The target is Tlp, a small, acid-soluble spore protein from Bacillota; the sequence used here may cover only one domain.

Target sequence: MHKPKPDDRSNNAERIENNIGHTMQNLNEARDFAKAHADELSETDKRRIEEKNQRRERAIEGMREEIKDEVHDQQHRS

The site lay along two helical stretches of the target, roughly A13 to K35 and E50 to Q75, where nonpolar residues such as I20, M24, I60 and I67 sat among many charged and polar ones. The binder, a 90-residue minibinder, met it mainly with helices 3 and 4.

Starting binder: SDDEELDKKVKDVADAIKAIGLSKEKEQELINALNEVAKAKKSRKSRAKKLLALLNLMLLIAKYTKDSSISPRKILFNPFQKLLKTVTSQ

Folding the sequences together gives this model.
Amino acid sequence: MHKPKPDDRSNNAERIENNIGHTMQNLNEARDFAKAHADELSETDKRRIEEKNQRRERAIEGMREEIKDEVHDQQHRS
Amino acid sequence: SDDEELDKKVKDVADAIKAIGLSKEKEQELINALNEVAKAKKSRKSRAKKLLALLNLMLLIAKYTKDSSISPRKILFNPFQKLLKTVTSQ
Repeated sequence: MHKPKPDDRSNNAERIENNIGHTMQNLNEARDFAKAHADELSETDKRRIEEKNQRRERAIEGMREEIKDEVHDQQHRS
Repeated sequence: SDDEELDKKVKDVADAIKAIGLSKEKEQELINALNEVAKAKKSRKSRAKKLLALLNLMLLIAKYTKDSSISPRKILFNPFQKLLKTVTSQ
């Protein structure tokens, strides 16, 4: 069972650590593929690649916001 | 030492950033974000603070390399991955 639970914050940070590198790699590879094959890709294929990359970018932003909130809470506790 | 290993990884990423050929303003912004990652690791900041610094750098890399040629992203990939592993290791 590898499903993280909402209230297990140590597993959440570990999951983010593991995802950072893979997400950047996937984003860069998809961008490189789309540029190298721009003349060969259909408009549907281009749209699908861009949609996946937008999801990857939103995932990175979401991880940052999640961690930013954790840092904020640490700084304001007494 | 761990600091010497970190410094080598930071230098490798800094050299890759400088090789991209971005404007000086964008290059400096990336170098500043890179230095925040190094500072967080050397200061033994919490896991959350180290991850925040890494994500800030990662978002800037993604932003400033979006329209660049394929070569700049390939140049950054390996050194960034090595830095990530060094900063997140226990």

All structures and binding outcomes here were computed, and none was measured. Each mutant was made from the best design so far, called the baseline, and compared with it.

## M58W

M58, in binder helix 3, lay against the target's I20, T23, M24 and I60. Tryptophan there was predicted to diminish binding greatly. The mutant could not be placed reliably on the target, probably because the rigid double ring needed more room than the flexible methionine.

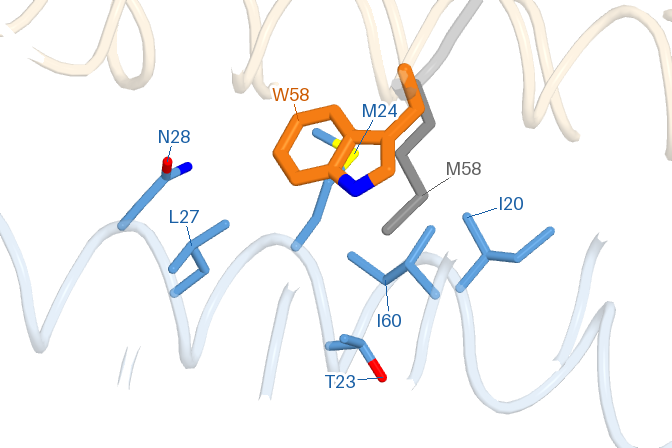
M58W near the target's I20, M24 and I60, with the old side chain gray, the new one orange and target residues blue. Only one of the repeated predictions is pictured each time, with dashes for its possible hydrogen bonds; the text follows the consensus of the predictions, so the two can differ.

## L52I

The binder's L52, also in helix 3, touched R64, I67 and K68 of the target. L52I came out behind in the prediction, with no dependable binding arrangement. Isoleucine is as large as leucine but branches nearer the backbone, so shape was the likely problem.

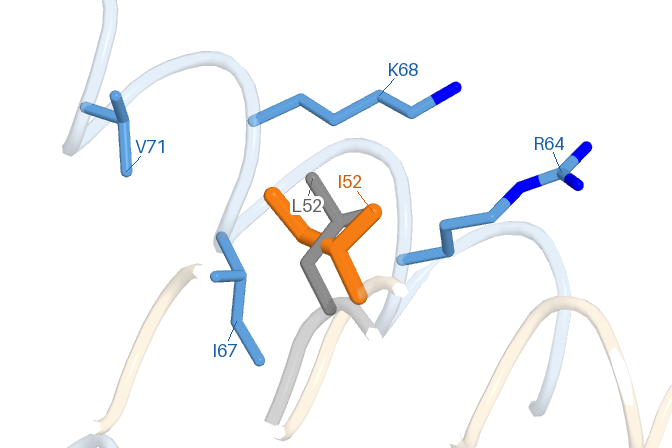
L52I with the target's R64, I67, K68 and V71.

## F77N

F77, in binder helix 4, rested on the target's Q25. The asparagine mutant was expected to be a stronger binder and became the baseline. N77 hydrogen-bonded to the target's N28, suggesting that a small amide suited this polar patch better than an aromatic ring.

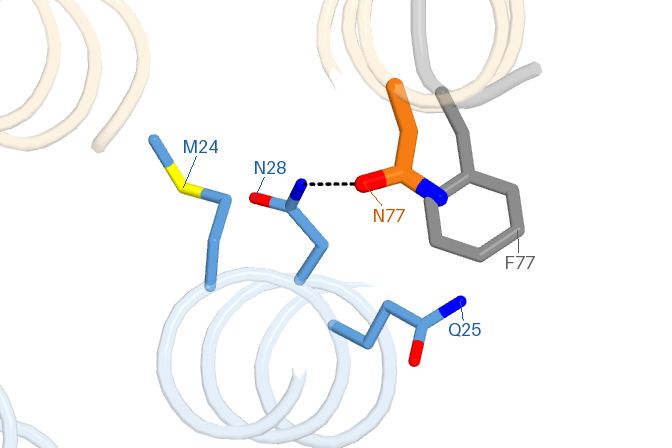
F77N with the target's M24, Q25 and N28.

## L51N/Q81N/L84F

In helix 3, the binder's L51 contacted the target's A13, E17 and I67. In helix 4, Q81 touched the target's G21 and Q25 and hydrogen-bonded to the G21 backbone, while L84 met the target's I20. The triple mutant scored far below the baseline, and its position on the target was uncertain. Lost nonpolar contact, a shortened amide or a crowding ring could each have contributed.

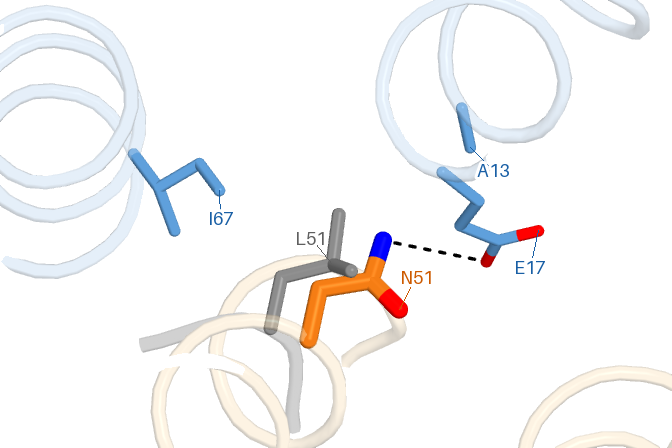
The L51N change with the target's A13, E17 and I67.

## D3E/M58A/L59Q

D3, in binder helix 1, had no lasting target contact. In helix 3, M58 touched the target's I20, M24 and I60, and L59 its I60, E61 and R64. Together the changes were predicted to boost binding, and all were carried forward.

E3 stayed clear of the target, A58 kept only M24, and Q59 only R64. Elsewhere, the binder's S71 gained a hydrogen bond to the target's D32, R73 reached its E29, and F80 met its I20 as L84 lost that contact. Less bulk may have let the helices settle differently, though no single change could be credited.

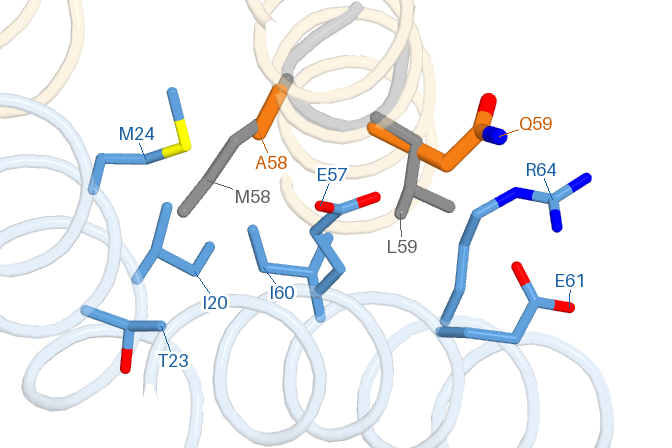
L59Q and M58A with the target's I20, M24, I60, E61 and R64.

## L51Y

The binder's L51 still sat against the target's A13, E17 and I67. With tyrosine in its place, the design was expected to be a much weaker binder. No trustworthy complex emerged; the space between the target helices was probably too tight for the ring.

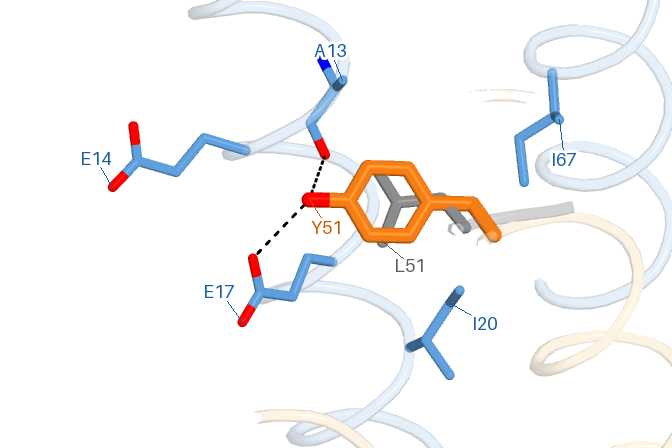
L51Y with the target's A13, E17, I20 and I67.

## L55A

L55, in binder helix 3, nestled among the target's I20, M63, R64 and I67. Trimming it to alanine was predicted to diminish binding. A55 retained only R64, so the loss of nonpolar contact with both target helices was the likely cause.

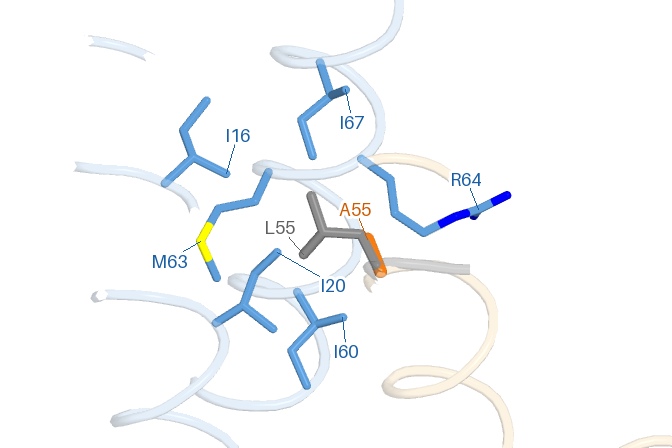
L55A with the target's I20, M63, R64 and I67.

## R73N

R73, in binder helix 4, touched the target's N28, E29 and D32 and formed a salt bridge with D32. R73N came out ahead in the prediction and became the baseline. N73 stayed against N28 and made side-chain and backbone hydrogen bonds with D32, while the binder's Q59 eased off the target's R64. Close hydrogen bonding from a short residue may have been worth more than a salt bridge from a long, mobile one.

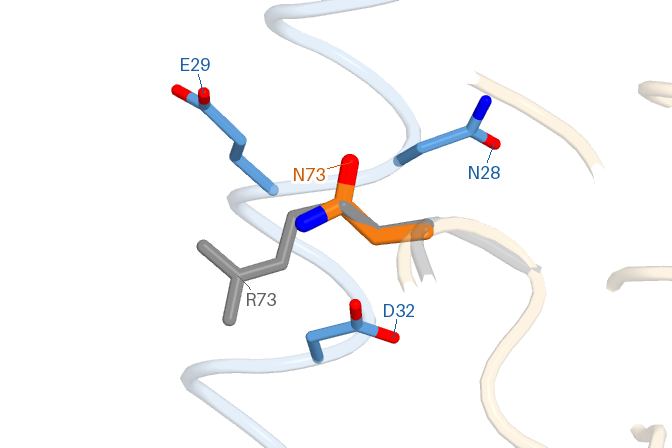
R73N with the target's N28, E29 and D32.

## S43E

S43, in binder helix 2, had no persistent contact with the target. Glutamate there scored level with the baseline and was not kept. E43 made no lasting contact either, which probably explained the indifference, although the binder's N77 settled closer against the target's N28.

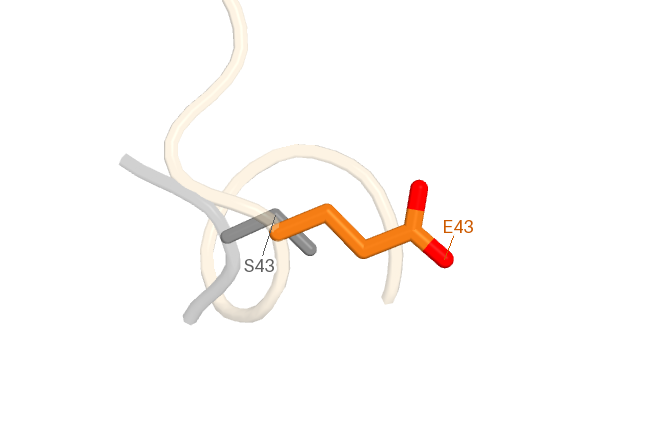
S43E, with no target residue near enough to be drawn.

## K49A

The binder's K49, in helix 3, leaned on the target's V71. Predicted binding was about the same with alanine, and the baseline stood. A49 only grazed V71, and the binder's Q59 picked up a hydrogen bond to the target's E61. The lysine contact appeared dispensable.

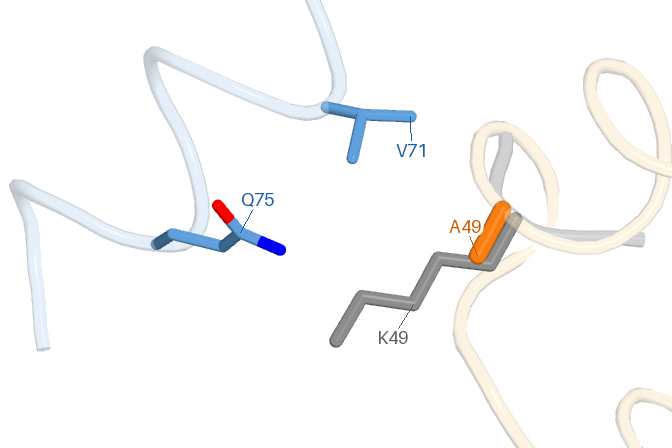
K49A with the target's V71 and Q75.

## S46Y

S46, in the binder loop before helix 3, hydrogen-bonded to the target's Q74. The tyrosine mutant came out behind in the prediction. Y46 held no steady contact, and the binder's N77 lost the target's Q25, although Q59 gained hydrogen bonds to the target's E61 and R64. Tyrosine probably carried its hydroxyl too far out to replace the serine's bond.

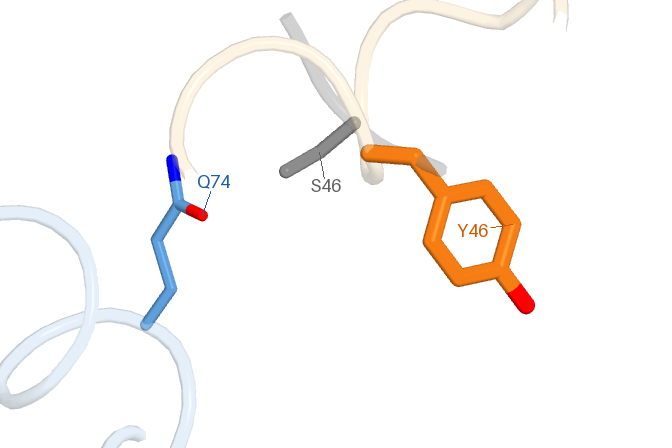
S46Y with the target's Q74.

## R47K

R47, in binder helix 3, touched the target's A13 and formed a salt bridge with its E17. R47K scored about even with the baseline and was not adopted. K47 preserved both interactions, and the binder's Q59 gained a hydrogen bond to the target's R64. Either positive side chain seemed to serve.

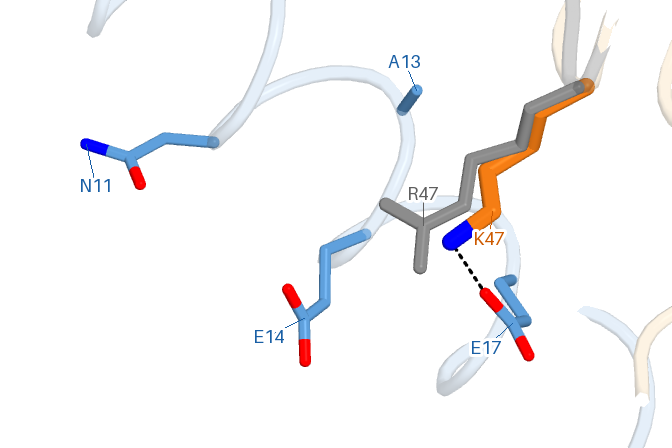
R47K with the target's A13, E14 and E17.

## F80H

The binder's F80, in helix 4, covered the target's I20 and M24. Histidine was predicted to diminish binding sharply, and left the binder without a reliable placement. A smaller, more polar ring was probably a poor partner for these hydrophobic residues.

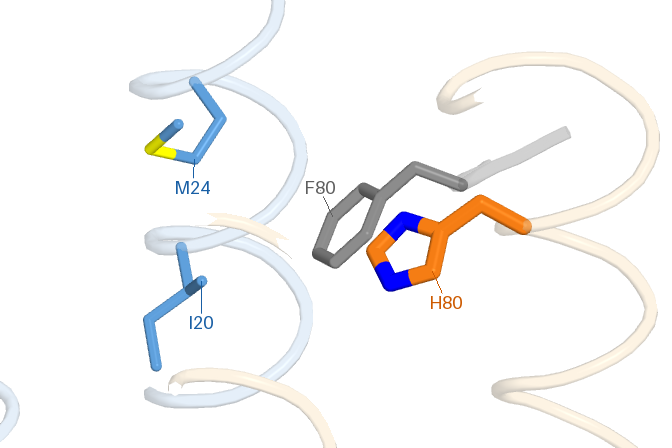
F80H with the target's I20 and M24.

## L52V

In this baseline, the binder's L52 contacted the target's I67 and K68. The valine mutant was expected to be a weaker binder. V52 kept both neighbors, and the binder's Q59 gained hydrogen bonds to the target's E61 and R64. However, K66 lost its salt bridge to the target's E50, and S68 its backbone hydrogen bond to the target's K35. As with isoleucine, branching near the backbone may have disturbed how the helix sat.

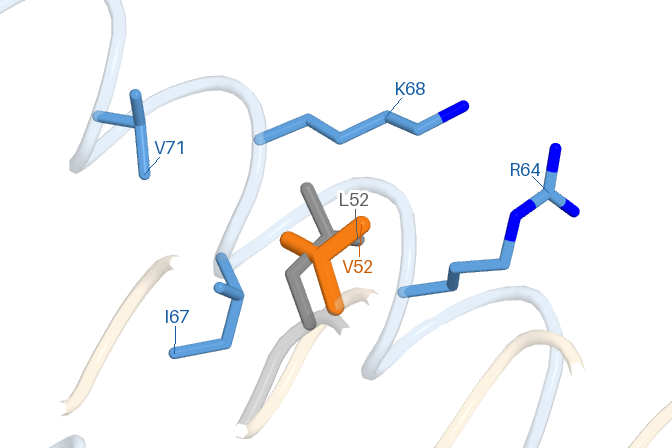
L52V with the target's R64, I67, K68 and V71.

## L55Y

The binder's L55 remained tucked against the target's I20, M63, R64 and I67. L55Y scored far below the baseline and gave no credible docked structure. Since alanine had also fallen short, this spot seemed to need a medium-sized nonpolar side chain.

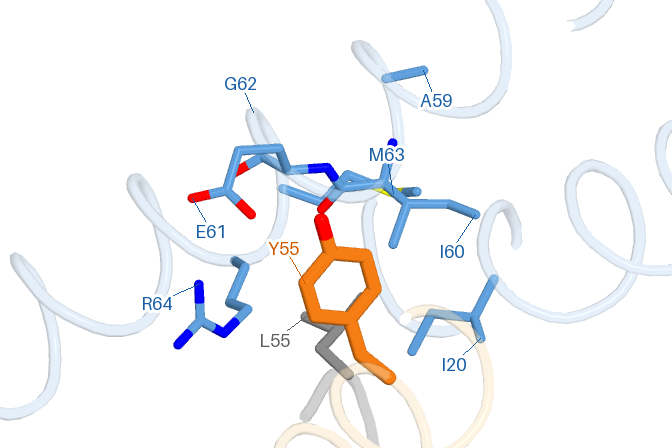
L55Y overlaid on the baseline's pose, with the target's I20, I60, M63 and R64.

## A58Y

The binder's A58 touched only the target's M24. Tyrosine there came out far behind in the prediction. The binding arrangement became uncertain, as it had with tryptophan, again suggesting too little room for an aromatic ring.

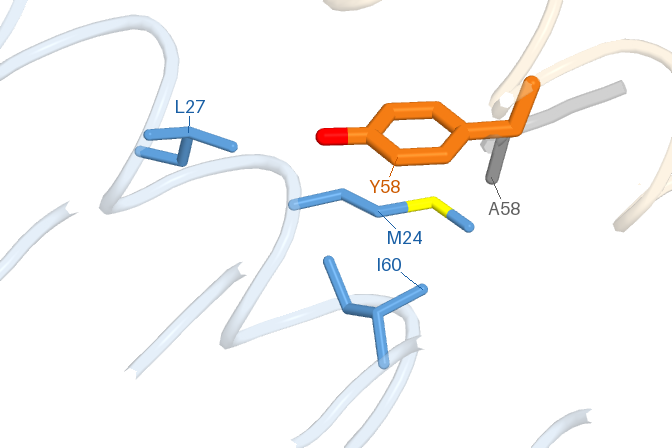
A58Y with the target's M24, L27 and I60.

## A58L

The same binder alanine, next to the target's M24, was changed to leucine. This mutant was expected to be a much weaker binder. Yet L58 reached the target's I20, M24 and I60, the binder's L76 met M24, and Q59 hydrogen-bonded to the target's R64. These added contacts did not explain the result. Leucine's branched bulk may have been awkward where the more pliable methionine had once been accommodated.

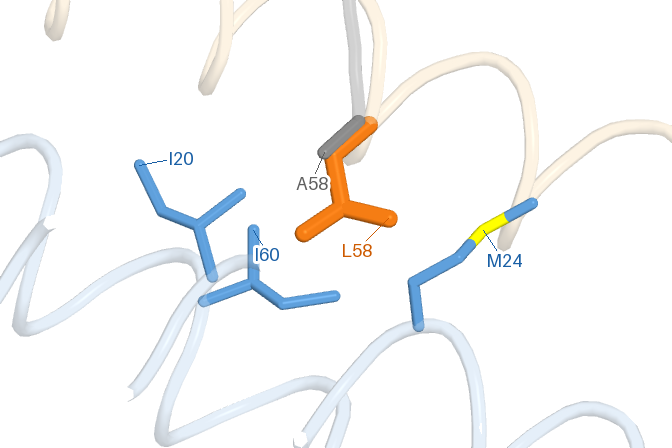
A58L with the target's I20, M24 and I60.

## Q59M

Q59, in binder helix 3, only brushed the target's I60, E61 and R64. Methionine left predicted binding essentially unchanged, so glutamine stayed. M59 lay against E61 and R64, and the position appeared to accept either a polar or a nonpolar flexible chain.

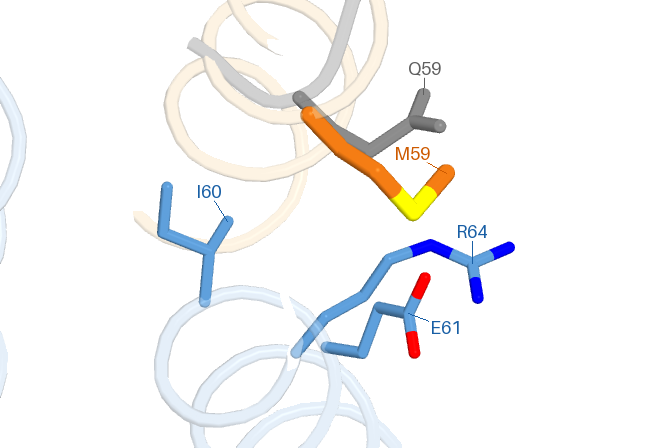
Q59M with the target's I60, E61 and R64.

## L54A

L54, in binder helix 3, made glancing contact with the target's I20. The alanine mutant scored below the baseline. A54 had no steady target contact, but so faint a loss hardly explained the outcome; leucine may also have supported the binder's own fold.

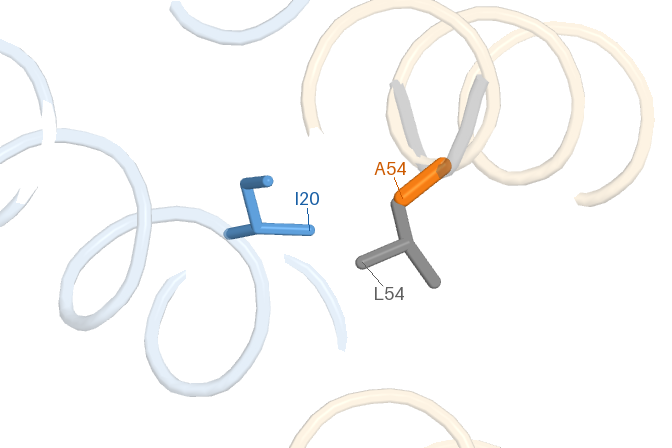
L54A with the target's I20.

## Final design

The best design was the baseline established by R73N, carrying D3E/M58A/L59Q/R73N/F77N. It scored far above the starting binder, and its interface was modelled with confidence.

Final sequence: SDEEELDKKVKDVADAIKAIGLSKEKEQELINALNEVAKAKKSRKSRAKKLLALLNLAQLIAKYTKDSSISPNKILNNPFQKLLKTVTSQ

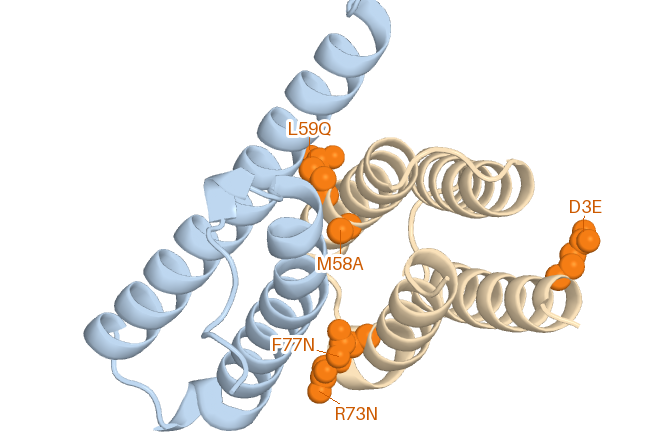
The whole final complex, with the target pale blue, the binder pale orange and side chains that differ from the start as orange spheres.

## What the target wants

The predictions favored a closely fitted nonpolar core. Binder positions 51, 52 and 55 did best as leucines against the target's I67 and its neighbors, and position 80 as phenylalanine over the target's I20 and M24. Leucine was also preferred at 54. At 58, alanine outscored leucine and tyrosine, although its gain over methionine came alongside other changes.

Around that core, the predictions favored short hydrogen-bonding residues: asparagines at binder positions 73 and 77 for the target's D32 and N28, and serine at 46 for its Q74. Arginine or lysine at binder position 47 paired with the target's E17, while 43, 49 and 59 tolerated the changes tried.

The changes to avoid, by these predictions, were aromatic rings at binder positions 46, 51, 55 and 58, leucine at 58, isoleucine or valine at 52, alanine at 54 or 55, and histidine at 80. Side chains that matched the available space and polarity counted for more than extra contacts.